The starting design is a 90-residue helical minibinder that lays its first and third helices against a TFIIS N-terminal domain-containing protein from Euteleostomi. All structures and binding effects described here are computed predictions, and none has been measured.

Target sequence: MGKKEEEDIIRIAKKMDKMAQKKNGAGALDLLKELKCVPMTLELLQSTRIGMSVNAIRKQSTDEEVTSLAKSLIKSWKKLLGQLLLLFMISCPYSV

Starting design: WPLARALAAQARAPIDILQQLADPDDEIANQVIAAARNYIAITDRFERYLHHHPHDEEESPEERELKRQTHDAVLEVPRLLKEFWIANAQ

Backbone model:
């Protein structure tokens, strides 16, 4: 199940990295929309490093629609990480 | 103590990813990252201390300080995570 998603995210990340290197954002919005449809998990964020690729596009782009969607994705992934960290700390058998 | 080590080991990946996602001016996220990394560093230091000082009856000043630092870190991380969660729940 996650193998196909991982391959898709890696493909997207490679394309985004090339766009950032060439400073050519044509198609960045479509890739971000494609990425929005992926059910993101901690394992996928870790194994693909897509967060770095998206953040690079966000910082480089002058297209407001691109930067807005990239910021939205990063925000949703920060929420996911925050939820996991909070559950991790709460599930600690605190011996107060 | 083994539970504290397990929690520190499990937190490394999420913290590394949060570092990748956070802007330099995201103050709450940076505080969370710093507090969690400090907790991980203290637990690694304490583990190394115990590895070189087999269990004895006498607690050294260094061991006492490491326990105090661990206690402080255990309290700080959940407090900051609550603030992070509130800031990002909007």
């Amino acid at each position: 199940m996650g193998k196909k998603e991982e391959e898709d995210i890696i493909r997207i990340a490679k394309k985004m990295d090339k766009m950032a290197q060439k400073k050519n954002g044509a198609g960045a919005l479509d890739l971000l929309k494609e990425l929005k449809c992926v059910p993101m998990t901690l394992e996928l964020l870790q194994s693909t490093r897509i967060g770095m690729s998206v953040n690079a596009i966000r910082k480089q782009s002058t297209d407001e629609e691109v930067t807005s969607l990239a910021k939205s994705l990063i925000k949703s992934w920060k929420k996911l990480l925050g939820q996991l960290l909070l559950l991790f700390m709460i599930s600690c058998p605190y011996s107060v | 103590w083994p539970l504290a080590r397990a929690l520190a080991a499990q937190a490394r990946a999420p913290i590394d990813i949060l570092q990748q996602l956070a802007d330099p001016d995201d103050e709450i996220a940076n505080q969370v990252i710093a507090a969690a990394r400090n907790y991980i560093a203290i637990t690694d230091r304490f583990e190394r201390y115990l590895h070189h000082h087999p269990h004895d009856e006498e607690e050294s000043p260094e061991e006492r300080e490491l326990k105090r630092q661990t206690h402080d870190a255990v309290l700080e991380v959940p407090r900051l995570l609550k603030e992070f969660w509130i800031a990002n729940a909007q």

Along the binder's first helix, Leu7 and Gln10 meet target Phe88, Ile17 lies among target Leu42, Leu45, Gln46 and Leu81, and Leu21 reaches target Ile74 and Trp77. In the following loop, Asp23 and Asp26 form salt bridges with target Arg58 and Lys78. The third helix sets binder Leu81 against target Leu85 and Met89. Each candidate is compared with the reference, the best design so far, which is initially this one.

## Position 15

Changing isoleucine 15 to leucine should leave the candidate level with the reference, which is retained. Neither isomer makes steady contact with the target from this first-helix position. A salt bridge appears between binder Asp16 and target Arg49, without evident benefit.

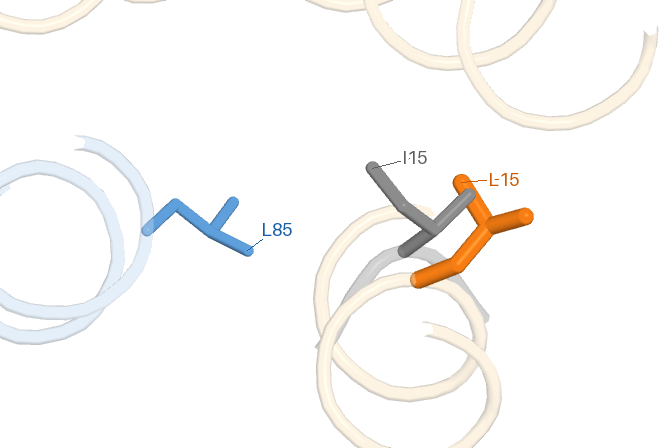
Isoleucine 15 to leucine beside target Leu85, with the old side chain gray, the new one orange and the target blue. Dashes in these pictures mark polar contacts in a single prediction; some don't hold up in repeat predictions, and the text doesn't count them.

## Methionine at position 7

With leucine 7 changed to methionine, predicted affinity is neither raised nor lowered, and the reference stands. The side chain keeps target Cys92 and exchanges Phe88 for Met89, apparently trading one hydrophobic contact for an equivalent one.

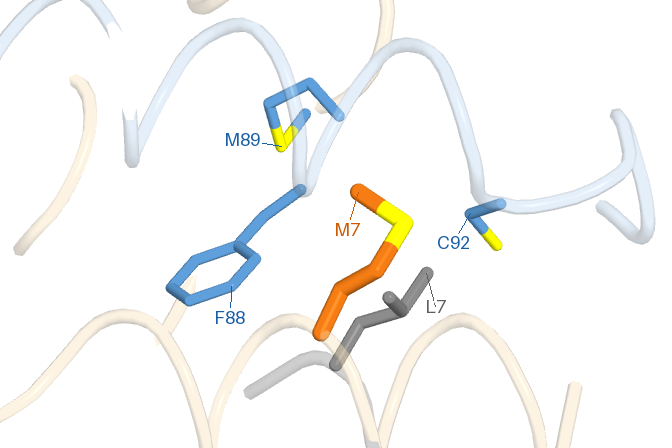
Leucine 7 to methionine, with target Phe88, Met89 and Cys92.

## Arginine at position 7

Bearing leucine 7 to arginine, the binder is predicted to bind more strongly, and it becomes the reference. Arg7 leaves target Phe88 and Cys92 to lie against Ser91 and hydrogen-bond to its backbone. A long side chain with a donor at its tip may suit this helix end better than a purely nonpolar one. Binder Tyr39 also gains contact with target Met89 and Cys92.

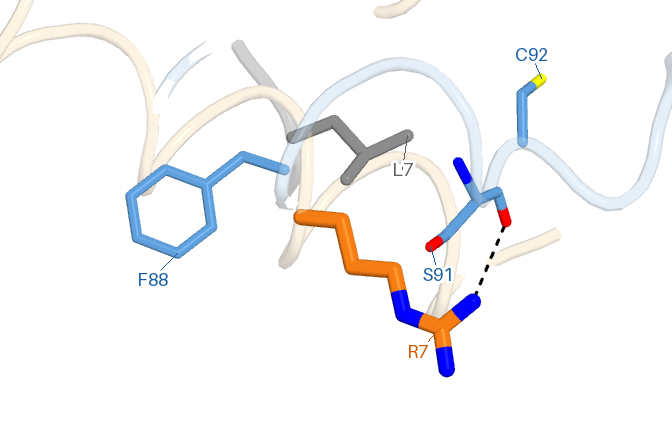
Leucine 7 to arginine, with target Phe88, Ser91 and Cys92.

## Position 78

The prediction for proline 78 to isoleucine is reduced binding, so proline stays. This third-helix proline only grazes target Leu86, whereas isoleucine engages Phe88 and Met89. The binder shifts, however, parting its Gln10 from target Phe88 and its Pro14 from target Leu42 and Leu85. These losses may outweigh the local gain.

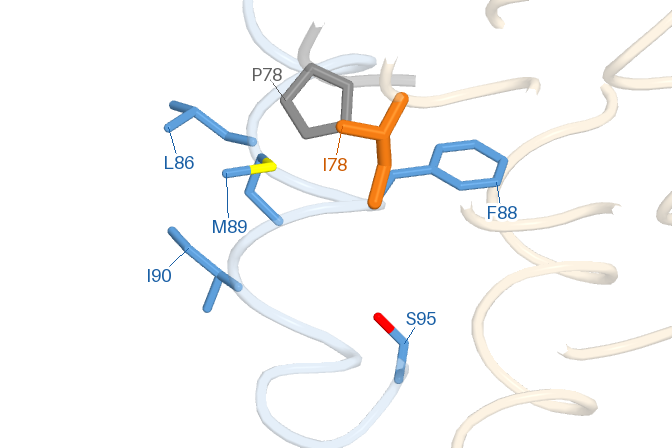
Proline 78 to isoleucine, with target residues including Leu86, Phe88 and Met89.

## Positions 14 and 17

A candidate combining proline 14 to tryptophan with isoleucine 17 to tyrosine should come out behind the reference, and neither is kept. Pro14 touches target Leu42, Leu85 and Phe88, but tryptophan reaches only Leu84. Tyr17 exchanges target Leu45 for Leu42 and Leu84. The binder moves, and its Asp26 loses the salt bridge to target Lys78. Two large rings may crowd this face, though their effects cannot be separated.

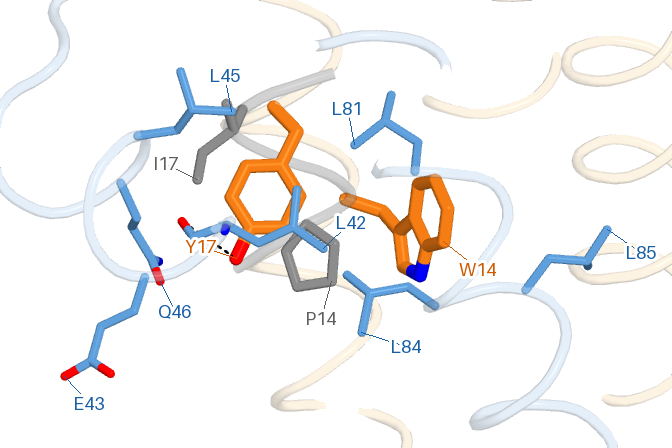
Proline 14 to tryptophan and isoleucine 17 to tyrosine, with target residues including Leu42, Leu45, Leu84 and Leu85.

## Tyrosine at position 81

Consider binder leucine 81 to tyrosine. Computed affinity is lowered, so leucine remains. Leucine rests on target Leu85 and Leu86, while tyrosine contacts Gly82, Leu85 and Met89 and hydrogen-bonds to the Gly82 backbone. The ring seems to fit only by repositioning the binder, whose Pro14 loses target Leu42 and Phe88.

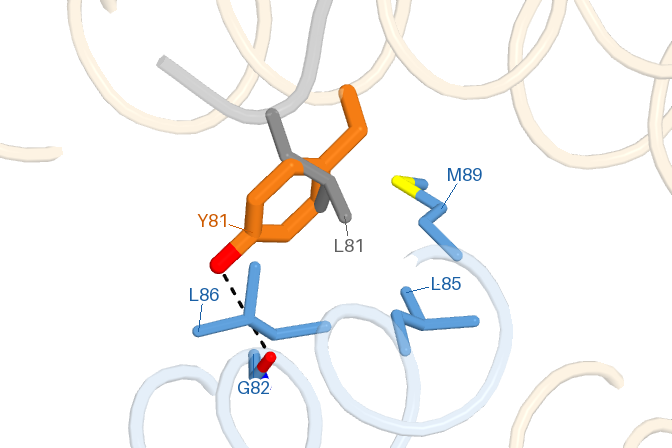
Leucine 81 to tyrosine, with target Gly82, Leu85, Leu86 and Met89.

## Position 39

With tyrosine 39 changed to leucine, the binder is expected to bind less strongly, and the reference is unchanged. From the second helix, tyrosine reaches target Met89 and Cys92. Leucine, probably too short to span that gap, makes no steady contact, and the binder settles differently.

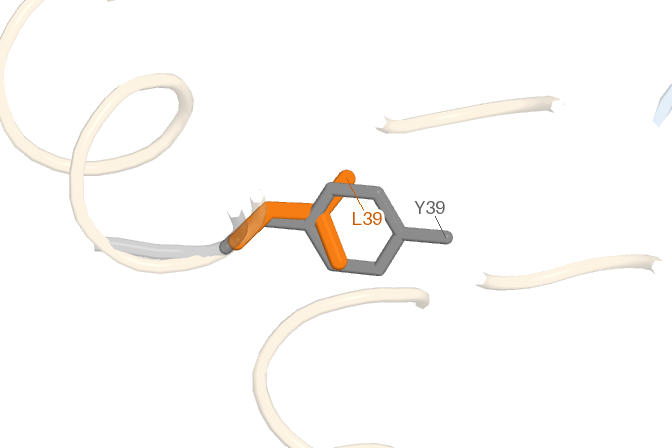
Tyrosine 39 to leucine, with the old binder laid onto the new pose and no target residue close enough to draw.

## Positions 67 and 88

Lysine 67 to phenylalanine together with asparagine 88 to aspartate is predicted to reduce binding, and both are set aside. Phe67 finds target Val96 where lysine has no steady partner. Asp88 replaces a hydrogen bond to target Lys78 with a salt bridge and adds a backbone hydrogen bond to Lys75. Both look favorable locally, but the binder shifts and its Gln10 and Pro14 lose hydrophobic contacts, a possible cost that cannot be assigned to either substitution alone.

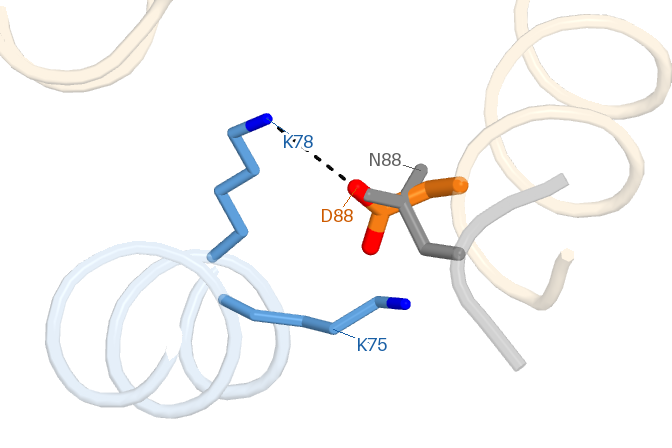
Asparagine 88 to aspartate, with target Lys75 and Lys78.

## Position 85

Changing binder tryptophan 85 to leucine should put the candidate ahead, and it becomes the reference. Both side chains lie against target Lys79, Gly82 and Gln83, and elsewhere binder Tyr39 loses target Cys92. The contacts do not explain the improvement, although a smaller residue may sit more easily against this helix.

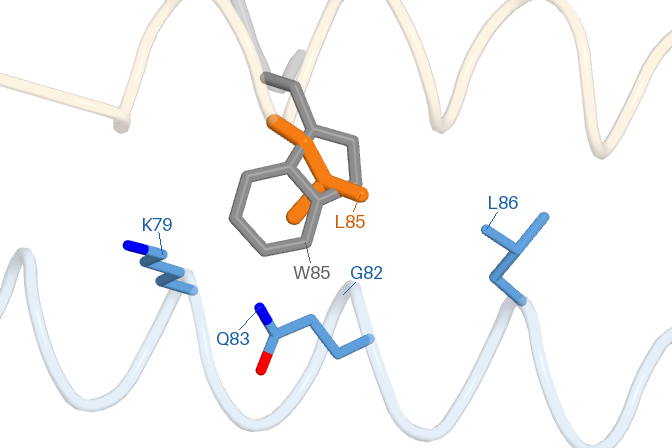
Tryptophan 85 to leucine, with target Lys79, Gly82, Gln83 and Leu86.

## Position 14

When proline 14 is changed to threonine, modelled affinity is raised, and the substitution is carried forward. Proline lies against target Leu42, Leu85 and Phe88, while threonine merely brushes Leu81, Leu84 and Phe88. The binder resettles, bringing its Gln10 onto target Leu84 and Leu87 and its Leu18 onto target Leu81. The benefit may be indirect, since replacing proline restores a backbone hydrogen-bond donor within the first helix.

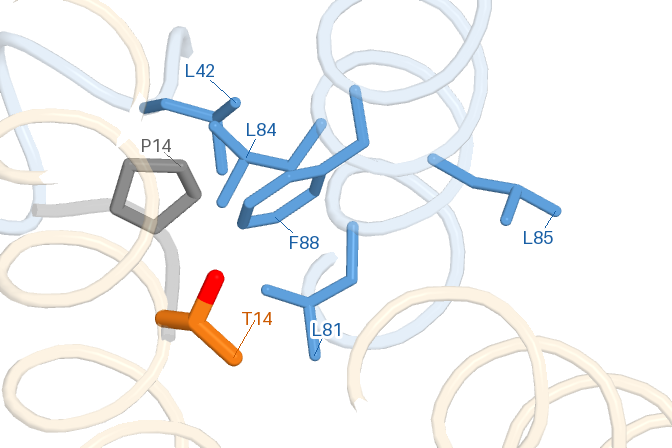
Proline 14 to threonine, with target Leu42, Leu81, Leu84, Leu85 and Phe88.

## Positions 11 and 18

Bearing alanine 11 to lysine and leucine 18 to histidine, the binder is predicted to bind far less strongly, and the pair is discarded. In the reference, Ala11 just reaches target Phe88 and Leu18 rests on target Leu81. The candidate cannot be placed reliably on the target, so its contacts are unknown. Polar side chains plausibly suit this hydrophobic surface poorly, but either or both could be responsible.

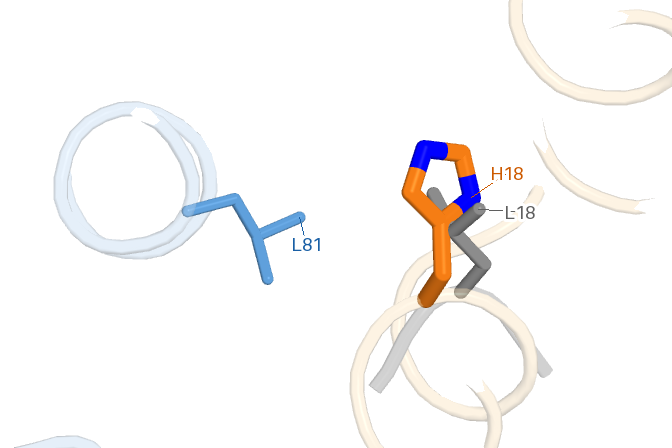
Leucine 18 to histidine, with target Leu81.

## Position 77

Valine 77 to isoleucine has essentially no predicted effect on binding, so valine stays. Both branched residues contact target Phe88 from the third helix, and the extra carbon finds no new partner.

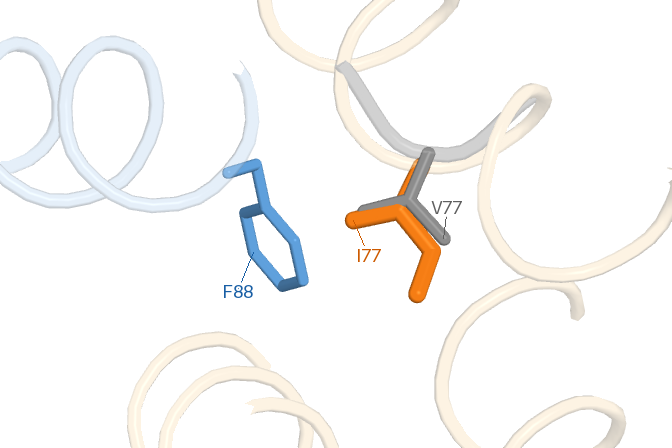
Valine 77 to isoleucine, with target Phe88.

## Valine at position 17

If isoleucine 17 is changed to valine, the candidate should finish level with the reference, which is retained. Valine keeps target Leu45 and Leu81 and trades Gln46 for Leu42, so the smaller side chain appears to cover this patch adequately.

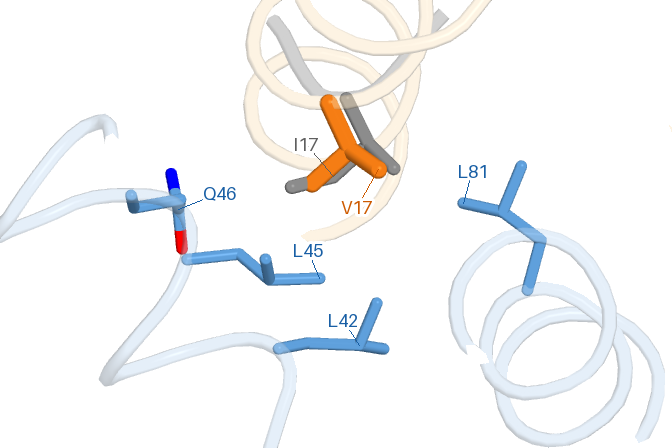
Isoleucine 17 to valine, with target Leu42, Leu45, Gln46 and Leu81.

## Positions 1 and 39

Consider tryptophan 1 to serine with tyrosine 39 to leucine. Predicted affinity is raised, and both enter the reference. Neither residue at position 1 steadily contacts the target. Tyr39 by now has no steady partner either, and Leu39 only skims target Phe88. Replacing tyrosine therefore no longer sacrifices contacts, which may be why its earlier penalty is not apparent. The contacts do not explain the gain itself, and neither substitution can be credited alone.

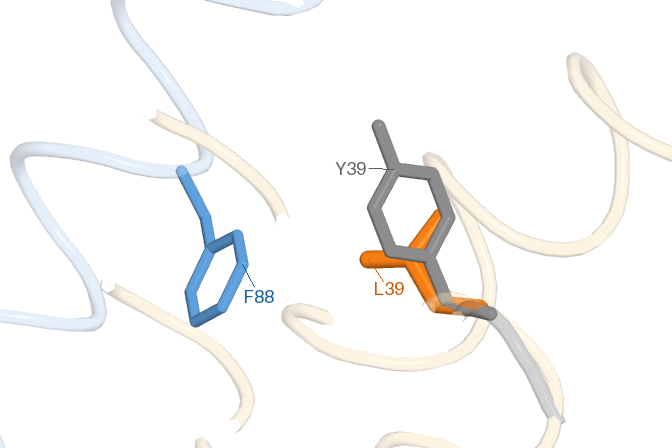
Tyrosine 39 to leucine, with target Phe88.

## Glutamate at position 17

Carrying isoleucine 17 to glutamate, the binder is expected to bind with about unchanged strength, and isoleucine is retained. Glutamate keeps target Leu45, Gln46 and Leu81 and adds Leu42, perhaps through its nonpolar stem. As the binder shifts, its Thr14 gains target Leu81 and Leu85 while its Arg7 loses the bond to target Ser91, changes that may offset each other.

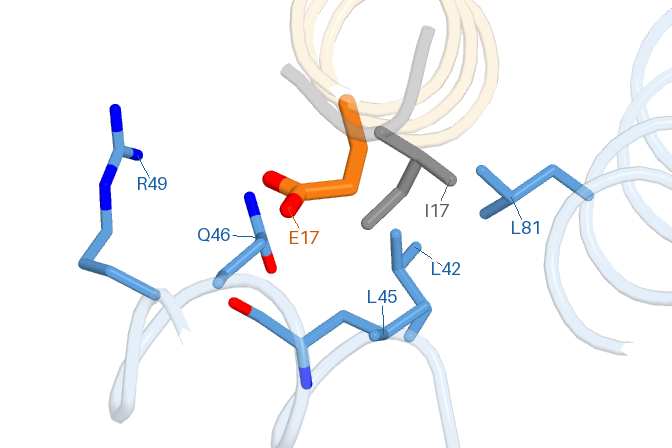
Isoleucine 17 to glutamate, with target Leu42, Leu45, Gln46, Arg49 and Leu81.

## Lysine at position 81

The prediction for binder leucine 81 to lysine is weaker binding, so the reference stands. Leucine now nestles among target Leu81, Leu84, Leu85 and Phe88, of which lysine retains only Leu85. Together with the tyrosine result, this suggests that the site prefers a compact, nonpolar side chain.

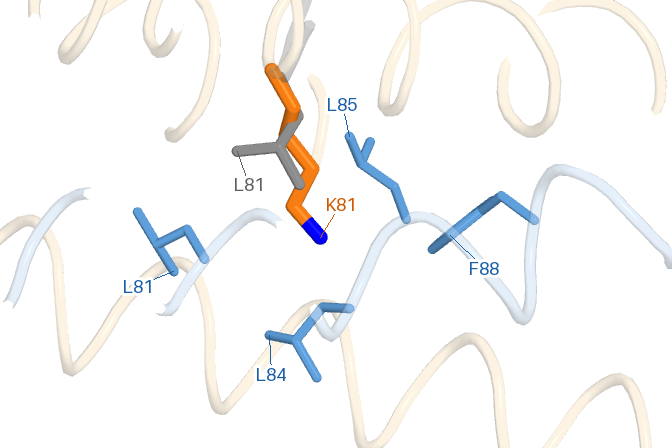
Leucine 81 to lysine, with target Leu81, Leu84, Leu85 and Phe88.

## Position 20

Changing glutamine 20 to methionine should produce a tie with the reference, and glutamine stays. Glutamine hydrogen-bonds to the backbone of target Leu45 and Gly51. Methionine gives up those bonds but lies against target Leu45, Arg49 and Met52, and this nonpolar contact may compensate.

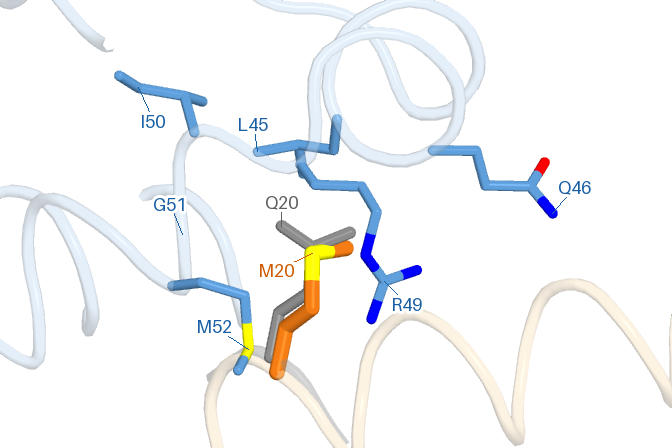
Glutamine 20 to methionine, with target residues including Leu45, Arg49, Gly51 and Met52.

## Position 21

With leucine 21 changed to phenylalanine, computed affinity is about the same, and leucine is kept. The ring preserves contact with target Ile74, Trp77 and Lys78 and adds Gly51, so there appears to be room for it. Nearby, binder Ala22 gains a backbone hydrogen bond to target Lys59, while binder Asp23 loses its salt bridge with target Arg58.

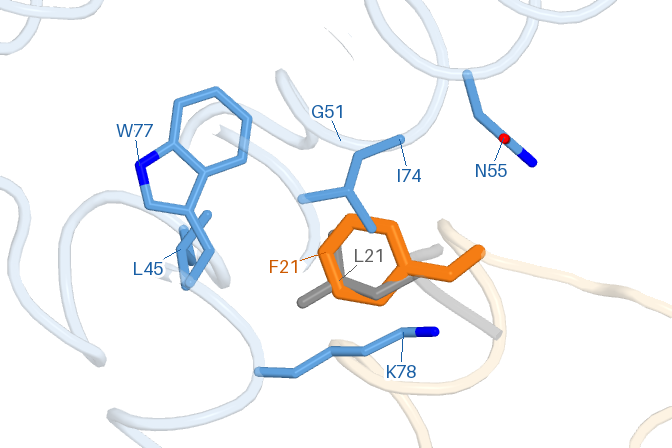
Leucine 21 to phenylalanine, with target residues including Gly51, Ile74, Trp77 and Lys78.

## Histidine at position 17

Bearing isoleucine 17 to histidine, the binder is predicted to bind less strongly, and the substitution is not adopted. Histidine retains target Leu45, Gln46 and Leu81 and adds a hydrogen bond to the Leu45 backbone. The binder moves, separating its Arg7 from target Ser91 and its Gln10 from target Leu84 and Leu87. Glutamate incurs those same losses without penalty, so they are not a full explanation, and the rigid ring may simply fit less well.

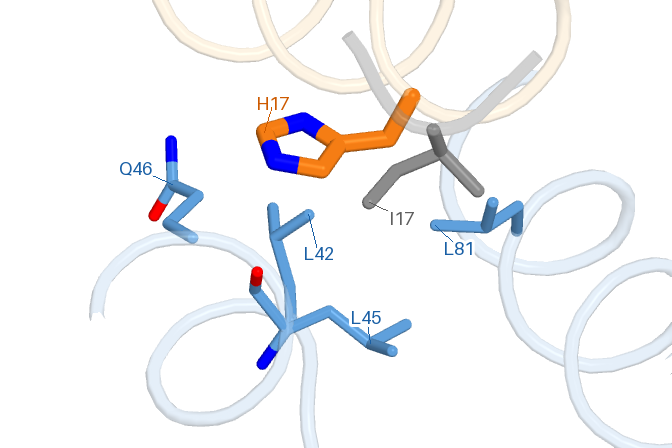
Isoleucine 17 to histidine, with target Leu42, Leu45, Gln46 and Leu81.

## The resulting design

The best design overall carries Ser1, Arg7, Thr14, Leu39 and Leu85. It is predicted to bind far better than the starting design, and its interface is modelled with confidence.

Final design: SPLARARAAQARATIDILQQLADPDDEIANQVIAAARNLIAITDRFERYLHHHPHDEEESPEERELKRQTHDAVLEVPRLLKEFLIANAQ

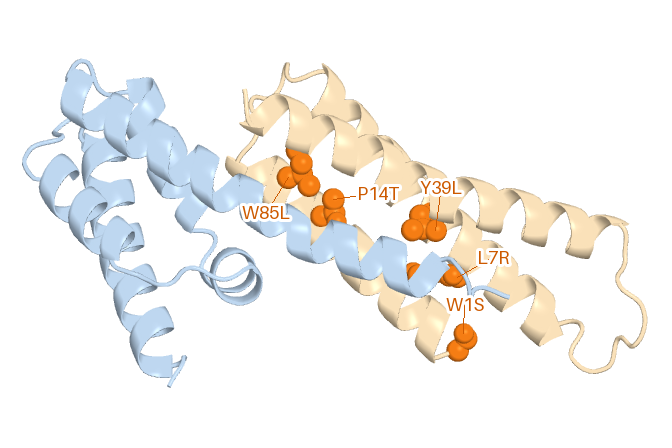
The whole final complex, with the target pale blue, the binder pale orange and the side chains that differ from the start as orange spheres.

The predictions favor a largely aliphatic face, built from the first and third helices, over target Leu81, Leu84, Leu85 and Phe88. Binder Leu81 contacts all four and is supported by binder Leu18, Val77, Pro78, Phe84 and Leu85, with leucine preferred to tryptophan at that last position. Threonine outperforms proline at binder position 14. Position 17 accepts isoleucine, valine or glutamate, position 21 leucine or phenylalanine, and position 77 valine or isoleucine.

Around this core, the favored design makes polar contacts. Binder Arg7 bonds to the backbone of target Ser91, and binder Asp16 and Asp23 pair with target Arg49 and Arg58. Binder Gln20 also bonds to the target backbone, although methionine serves about equally well.

In the binder, the predictions disfavor tyrosine or lysine at 81, histidine at 17, isoleucine at 78, paired large aromatics at 14 and 17, phenylalanine at 67 with aspartate at 88 and, above all, lysine at 11 with histidine at 18. Several of these add a local contact while displacing others, so the predictions favor side chains that fit the interface as a whole.